Interviewer: The target is a bacterial DUF1844 domain-containing protein: MSEKEQHERKLIVDEDWKEQARREAEATQAAIDAERQAQQTQMPPASFALLVQSLVSQALVALGDAVHPLTGQRQVDLEMARFHIDMLGVLEEKTKGNLSRHEENALRGWLFDLRLRYVQKREAEQAAGQSEKPAPS
The starting minibinder is: SRERRREAARELLAALVEFARRAYRAVSSPSSDGIDFEAGLSFMESSLEQLERIVKDFEDDPELHSLLQEYKYYFQRFRAKVRRRARQ

This is the structural model for those sequences.
């Protein structure tokens, strides 16, 4: 039991870490799905907030932090993630001085969060693909 | 309705608490080079003002007040770390 518990604790630490990340992603996906459902049932008018949320949703899907609505899968596509994050950056620049305080703050927060997620996901992809080293001499 | 607004407020507060936790972990990590932590700080300051007004509208809701205090806890720690990094 002690030897099995040490092995399970090591596996559990890795699985707890992955399980926590998966649970956070599932909670984010549920919030995205619920928000889309509520918006669709009301057919809200076009708004800046909806434009931003559309780009944010697409960035989250590309980051693998939300399920792709057509494929039903989580996949990381860093090029598409960067594209949607950069589009939000263009939107921020082109709207500077023309947003309400709430709109400006929301966009700033989303850009910060998405850029943070992008950097972390890029580093995780690099570690997974480039952790193998040549045998030392 | 007021109950729908209360639930929306709780969901917003919970989401912003999670945002604040992520921001604090990131500013505490050496691998977060290139992140504009000043932008994150500005967002959290503006959001705090909004959250305080929202919670004031639900003055008898202890869960909303508890979430606000949790947000403030992570915000204050995040701000301190951002300011320390800016001085270095």
């Amino acid at each position: 039991m002690s030897e099995k518990e040490q092995h399970e604790r090591k596996l559990i630490v890795d699985e707890d870490w992955k399980e926590q990340a998966r649970r956070e992603a599932e909670a984010t996906q549920a919030a995205i799905d619920a928000e889309r459902q509520a918006q669709q049932t009301q057919m809200p008018p076009a708004s800046f907030a909806l434009l931003v949320q559309s780009l944010v949703s697409q960035a989250l899907v590309a980051l693998g932090d939300a399920v792709h609505p057509l494929t039903g899968q989580r996949q990381v596509d860093l090029e598409m993630a960067r594209f949607h994050i950069d589009m939000l950056g263009v939107l921020e620049e082109k709207t500077k001085g023309n947003l309400s305080r709430h709109e400006e703050n929301a966009l700033r927060g989303w850009l910060f969060d998405l850029r943070l997620r992008y950097v972390q996901k890029r580093e995780a992809e690099q570690a997974a693909g480039q952790s193998e080293k040549p045998a030392p001499s | 309705s007021r109950e729908r607004r209360r639930e929306a407020a709780r969901e917003l507060l919970a989401a912003l608490v999670e945002f604040a936790r992520r921001a604090y972990r990131a500013v505490s990590s050496p691998s977060s080079d290139g992140i504009d932590f000043e932008a994150g700080l500005s967002f959290m300051e503006s959001s705090l003002e909004q959250l305080e007004r929202i919670v004031k509208d639900f003055e008898d809701d202890p869960e909303l007040h508890s979430l606000l205090q949790e947000y403030k806890y992570y915000f204050q720690r995040f701000r301190a770390k951002v300011r320390r990094r800016a001085r270095q």

Designer: All structures and binding effects discussed here are model predictions, not experimental results.

Interviewer: What does F43→H do, in the binder's second helix?

Designer: The calculation favors it. The starting design has no reliable placement on the target, whereas this variant docks with H43 against target N105 and G109, hydrogen bonding to N105, including its backbone. A ring with polar nitrogens probably suits this spot because it can form bonds that phenylalanine cannot. This variant becomes the current lead.

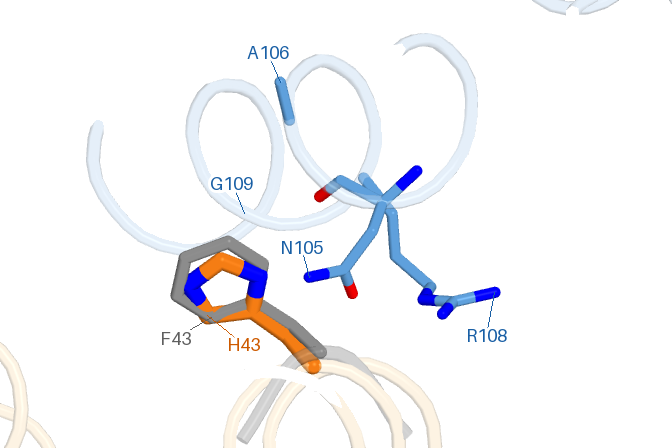
F43→H near target N105, A106, R108 and G109, with the old side chain gray, the new one orange and target residues blue. Only one of the repeated predictions is pictured each time, with dashes for its possible hydrogen bonds; the description keeps to bonds found in a majority of the models.

Interviewer: And F19→R, in the first helix?

Designer: That is strongly favored. F19 lay against target G109, F112 and D113, while R19 touches G109 and D113 and leaves F112. A positive side chain plausibly makes a better neighbor for acidic D113. The binder also repositions: its R22 meets target R117, its I35 meets L116, and its S42 trades simple contact with R108 for a hydrogen bond. The gain may therefore be spread across the interface. R19 joins H43 in the current lead.

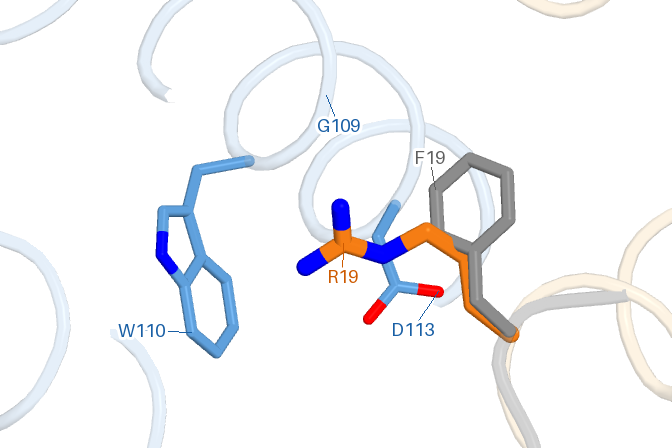
F19→R beside target G109, W110 and D113, with the old binder overlaid on the new pose.

Interviewer: What happens with H43→F, now that R19 is present?

Designer: The reversal is disfavored by the calculation. Phenylalanine still rests against target N105 and G109, but the binder moves, and position 43 loses its hydrogen bonds to N105 and its contact with R108. Filling the space seems to be only part of histidine's job, so H43 stays.

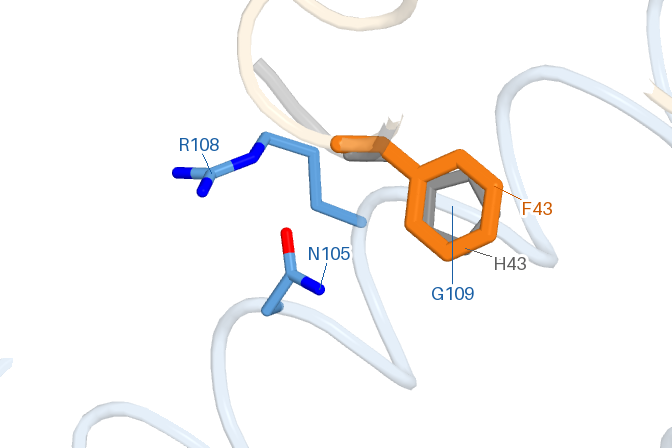
H43→F near target N105, R108 and G109, with the old binder overlaid on the new pose.

Interviewer: How does R22→M fare, in the first helix?

Designer: It is disfavored. R22 forms a salt bridge with target D113 while lying against R117, which shares its charge. Methionine touches L116, R117 and Q120 but cannot form the bridge. As the binder resettles, its M44 takes over from F37 at target F112, its A26 leaves L116, and its S47 loses a hydrogen bond to N105. The bridge appears to be worth the nearby repulsion, and R22 is kept.

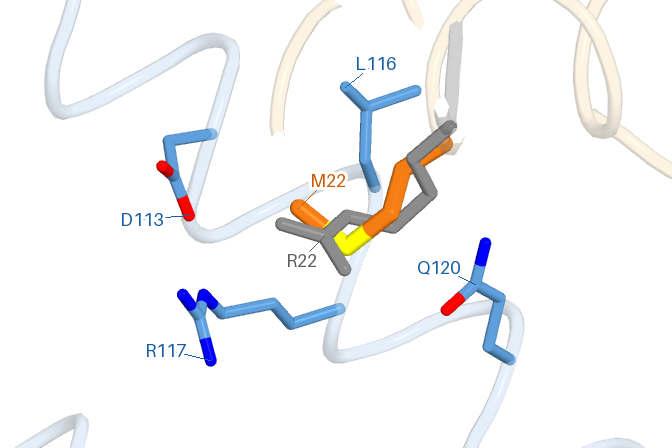
R22→M with target D113, L116, R117 and Q120.

Interviewer: What about G40→H, in the second helix?

Designer: The calculation strongly disfavors it. G40 only grazes target F112, and histidine makes fuller contact. But the binder is displaced, losing the hydrogen bonds from its S42 to target R108 and from its H43 and S47 to N105. The likely lesson is that bulk here pushes the helix away from its polar partners. Glycine remains.

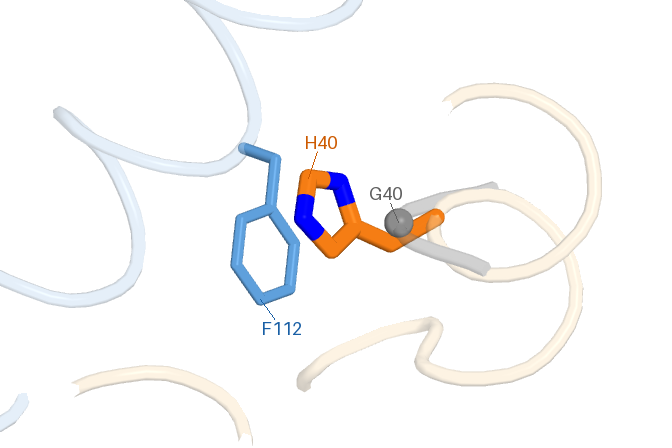
G40→H beside target F112.

Interviewer: And S47→T, further along that helix?

Designer: The calculation is essentially neutral on it. Serine and threonine both carry a hydroxyl, and both hydrogen bond to target N105. The binding position adjusts, but the extra methyl group brings no evident benefit, so the current lead keeps serine.

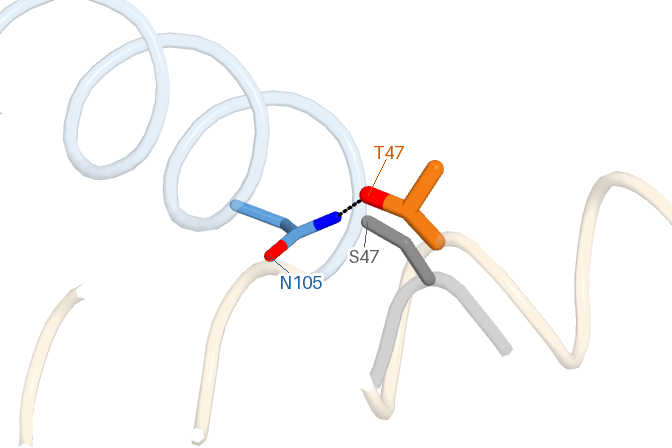
S47→T beside target N105.

Interviewer: What comes of R19→Y?

Designer: It is heavily disfavored. R19 sits against target G109 and D113, but with tyrosine the binder has no dependable docking position, so there are no new contacts to interpret. A hydroxyl on an aromatic ring apparently cannot stand in for a flexible, charged side chain. R19 stays.

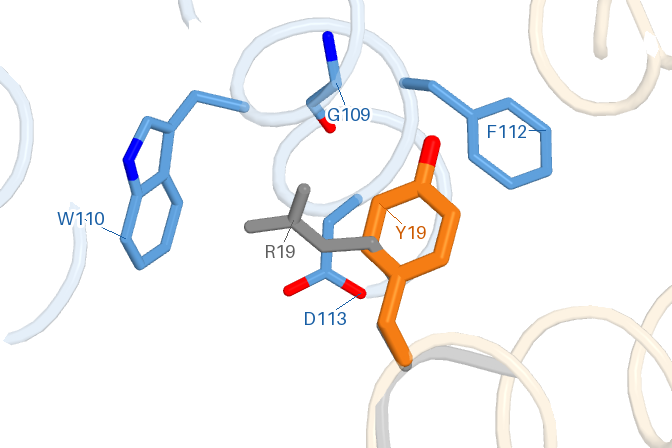
R19→Y near target G109, W110, F112 and D113, with the variant overlaid on the earlier design's pose.

Interviewer: How about R22→G?

Designer: This is strongly disfavored by the calculation. Removing the side chain takes away its salt bridge to target D113 and its contact with R117, and the complex becomes uncertain. Glycine may fare worse than methionine because it offers no replacement surface and also tends to weaken helices. The current lead is unchanged.

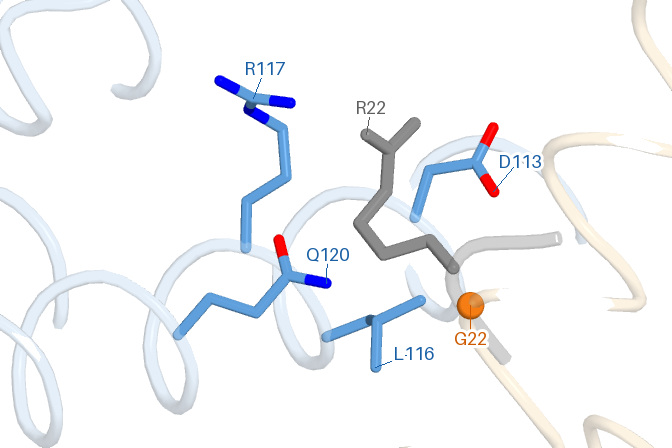
R22→G with target D113, L116, R117 and Q120.

Interviewer: What does I35→E do, in the loop before the second helix?

Designer: The calculation disfavors it by a wide margin. I35 nestles among target F112, R115, L116 and V119, and with glutamate no trustworthy arrangement emerges. R115 might look like a partner for an acid, but the rest of the patch is hydrophobic, and burying a charge there is probably costly. Isoleucine is retained.

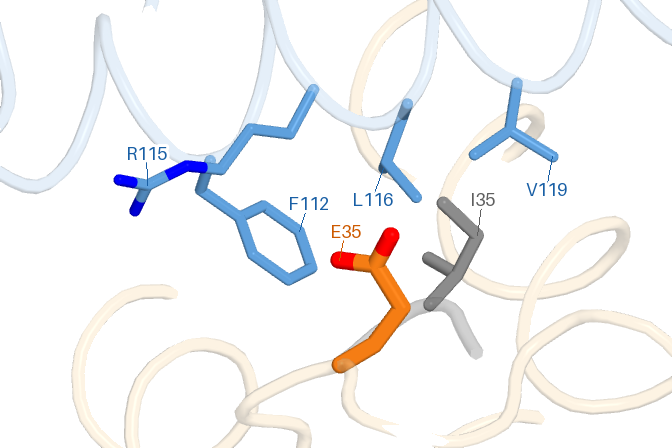
I35→E among target F112, R115, L116 and V119.

Interviewer: And R19→H?

Designer: It is strongly disfavored. Histidine hydrogen bonds to target D113 and touches F112, but gives up arginine's contact with G109. In the altered arrangement, binder R22 reaches target Q120, S29 bonds to E123, and the S31 backbone bonds to R122. Meanwhile, binder A26 leaves target L116, S42 loses its bond to R108, and H43 loses its bond to the N105 backbone. The new contacts evidently fail to compensate, so arginine stays.

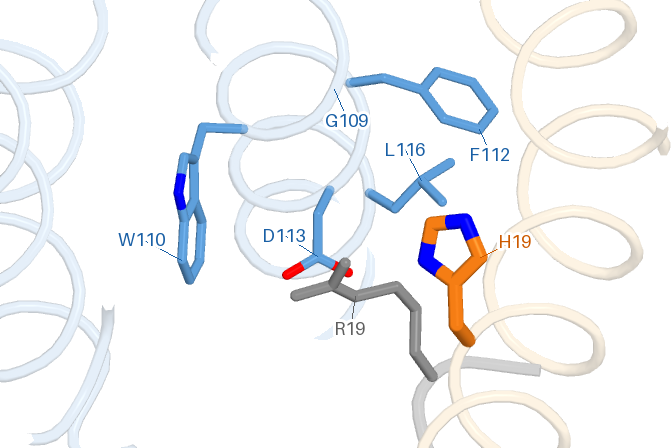
R19→H with target G109, W110, F112, D113 and L116.

Interviewer: What is the result of E18→R, in the first helix?

Designer: This change is favored by the calculation. E18 had no consistent partner, while R18 lies against target E24 and A27. The binder shifts so that its R22 gains a salt bridge to E24 and its R25 meets W17, though its A26 leaves L116. Replacing a negative charge with a positive one may ease the approach to acidic E24. The current lead now carries R18, R19 and H43.

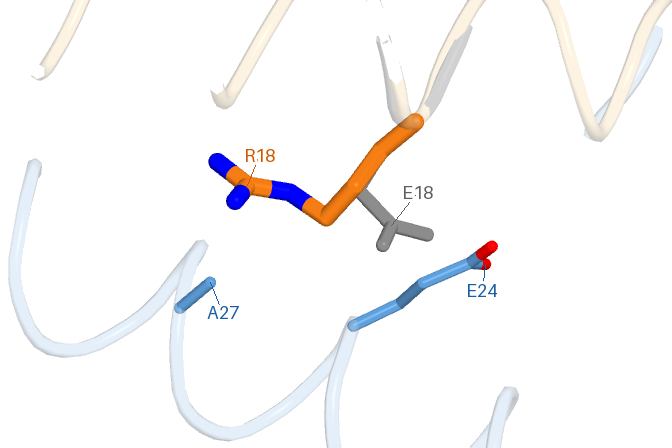
E18→R near target E24 and A27, with the old binder overlaid on the new pose.

Interviewer: What about R21→K, in the same helix?

Designer: It is neither favored nor disfavored to any real degree. R21 touches target Q20, whereas lysine keeps the charge but finds no lasting partner. Elsewhere, binder F37 picks up target L116. The Q20 contact looks dispensable, but with nothing gained overall, R21 remains.

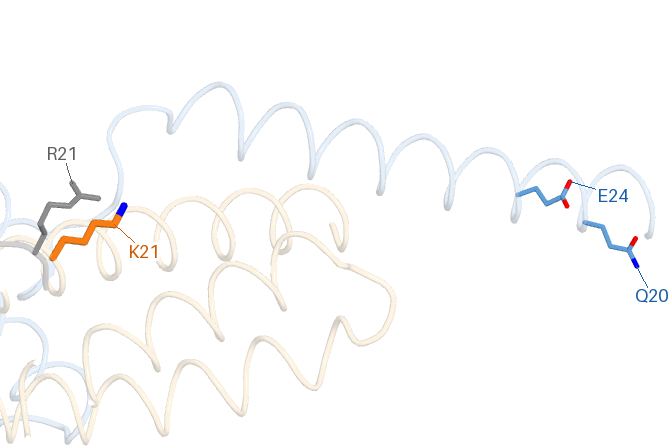
R21→K near target Q20 and E24.

Interviewer: How does R19→L turn out?

Designer: The calculation disfavors it. In the current lead, R19 forms a salt bridge with target D113 as well as touching G109. Leucine lies against F112 and D113 with no charge to pair, and binder S47 loses its hydrogen bond to target N105. Hydrophobic contact seems a poor substitute for the bridge, and R19 is kept.

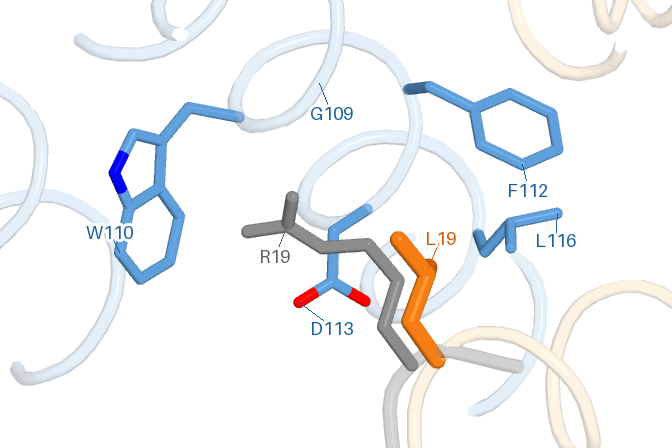
R19→L with target G109, W110, F112, D113 and L116.

Interviewer: And R18→G?

Designer: The calculation is indifferent to it. Arginine's contacts with target E24 and A27 dwindle to a faint brush with E24, while binder E70 gains contact and a hydrogen bond with target Q20. That may offset the loss. It is also possible that E18→R helped mainly by removing glutamate, since glycine does about as well as arginine. The current lead retains R18.

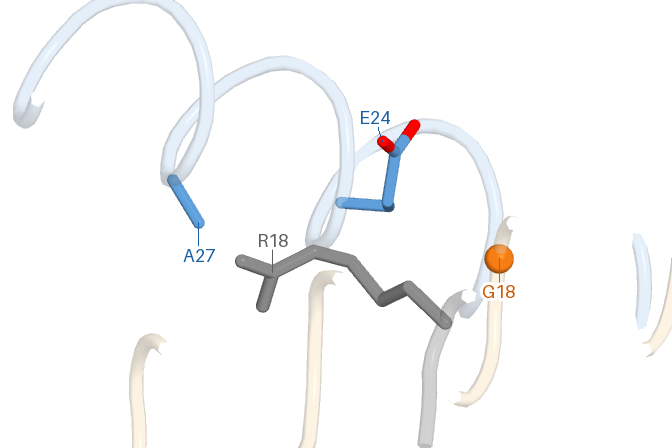
R18→G near target E24 and A27.

Interviewer: What does H43→F do with R18 in place?

Designer: It is disfavored here too. Phenylalanine keeps touching target N105 and G109 but loses histidine's hydrogen bonds and its R108 contact. With the binder reseated, its R19 moves from target G109 to W110, its A26 regains L116, and its S47 no longer bonds to N105. This supports the idea that polar bonding to N105 helps locate the second helix. H43 stays.

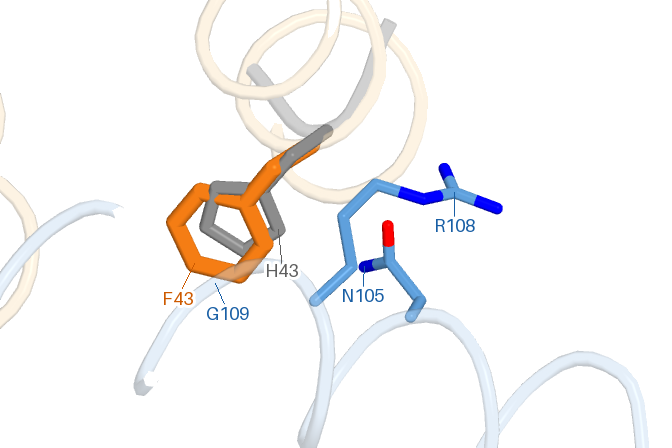
H43→F near target N105, R108 and G109.

Interviewer: And R19→I?

Designer: That is strongly disfavored by the calculation. Isoleucine touches target D113, but the salt bridge and the G109 contact disappear, and the binder moves. Arginine's reach and positive charge probably explain why it outperforms every alternative tried here. The contacts do not clearly explain why leucine suffers less than isoleucine. R19 is retained.

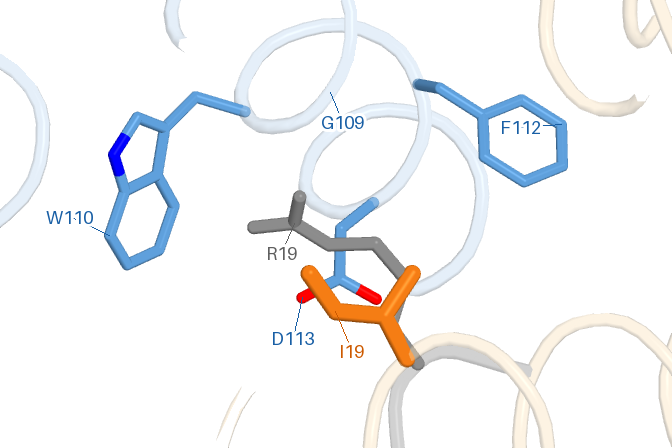
R19→I with target G109, W110, F112 and D113.

Interviewer: Which design comes out best overall?

Designer: The one carrying E18→R + F19→R + F43→H. It is strongly favored over the starting design and has a confidently predicted interface. Its sequence is: SRERRREAARELLAALVRRARRAYRAVSSPSSDGIDFEAGLSHMESSLEQLERIVKDFEDDPELHSLLQEYKYYFQRFRAKVRRRARQ

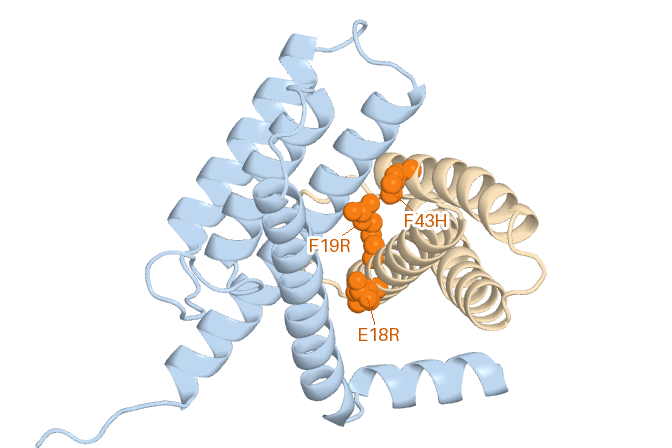
The whole final complex, with the target pale blue, the binder pale orange and the side chains that differ from the start as orange spheres.

Interviewer: What does this target want from a binder?

Designer: The predictions favor long, positive side chains facing target D113. Binder R19 and R22 both form salt bridges to it, and R22 also reaches E24. Every uncharged alternative tried at those positions is disfavored.

At target N105, they favor hydrogen bonding, with histidine rather than phenylalanine at binder position 43. Serine and threonine serve about equally at 47.

The target patch of F112, R115, L116 and V119 appears to want a hydrophobic side chain such as binder I35, with glutamate best avoided. Binder A23, F37 and F78 also cover F112, though their contributions are untested. Neighboring binder position 40 probably needs to stay small.

The edge is more forgiving: binder position 21 accepts arginine or lysine, and 18 accepts arginine or glycine, though glutamate is less favored there. Throughout, the predictions suggest avoiding changes that add local contact at the expense of the bonds to D113 and N105.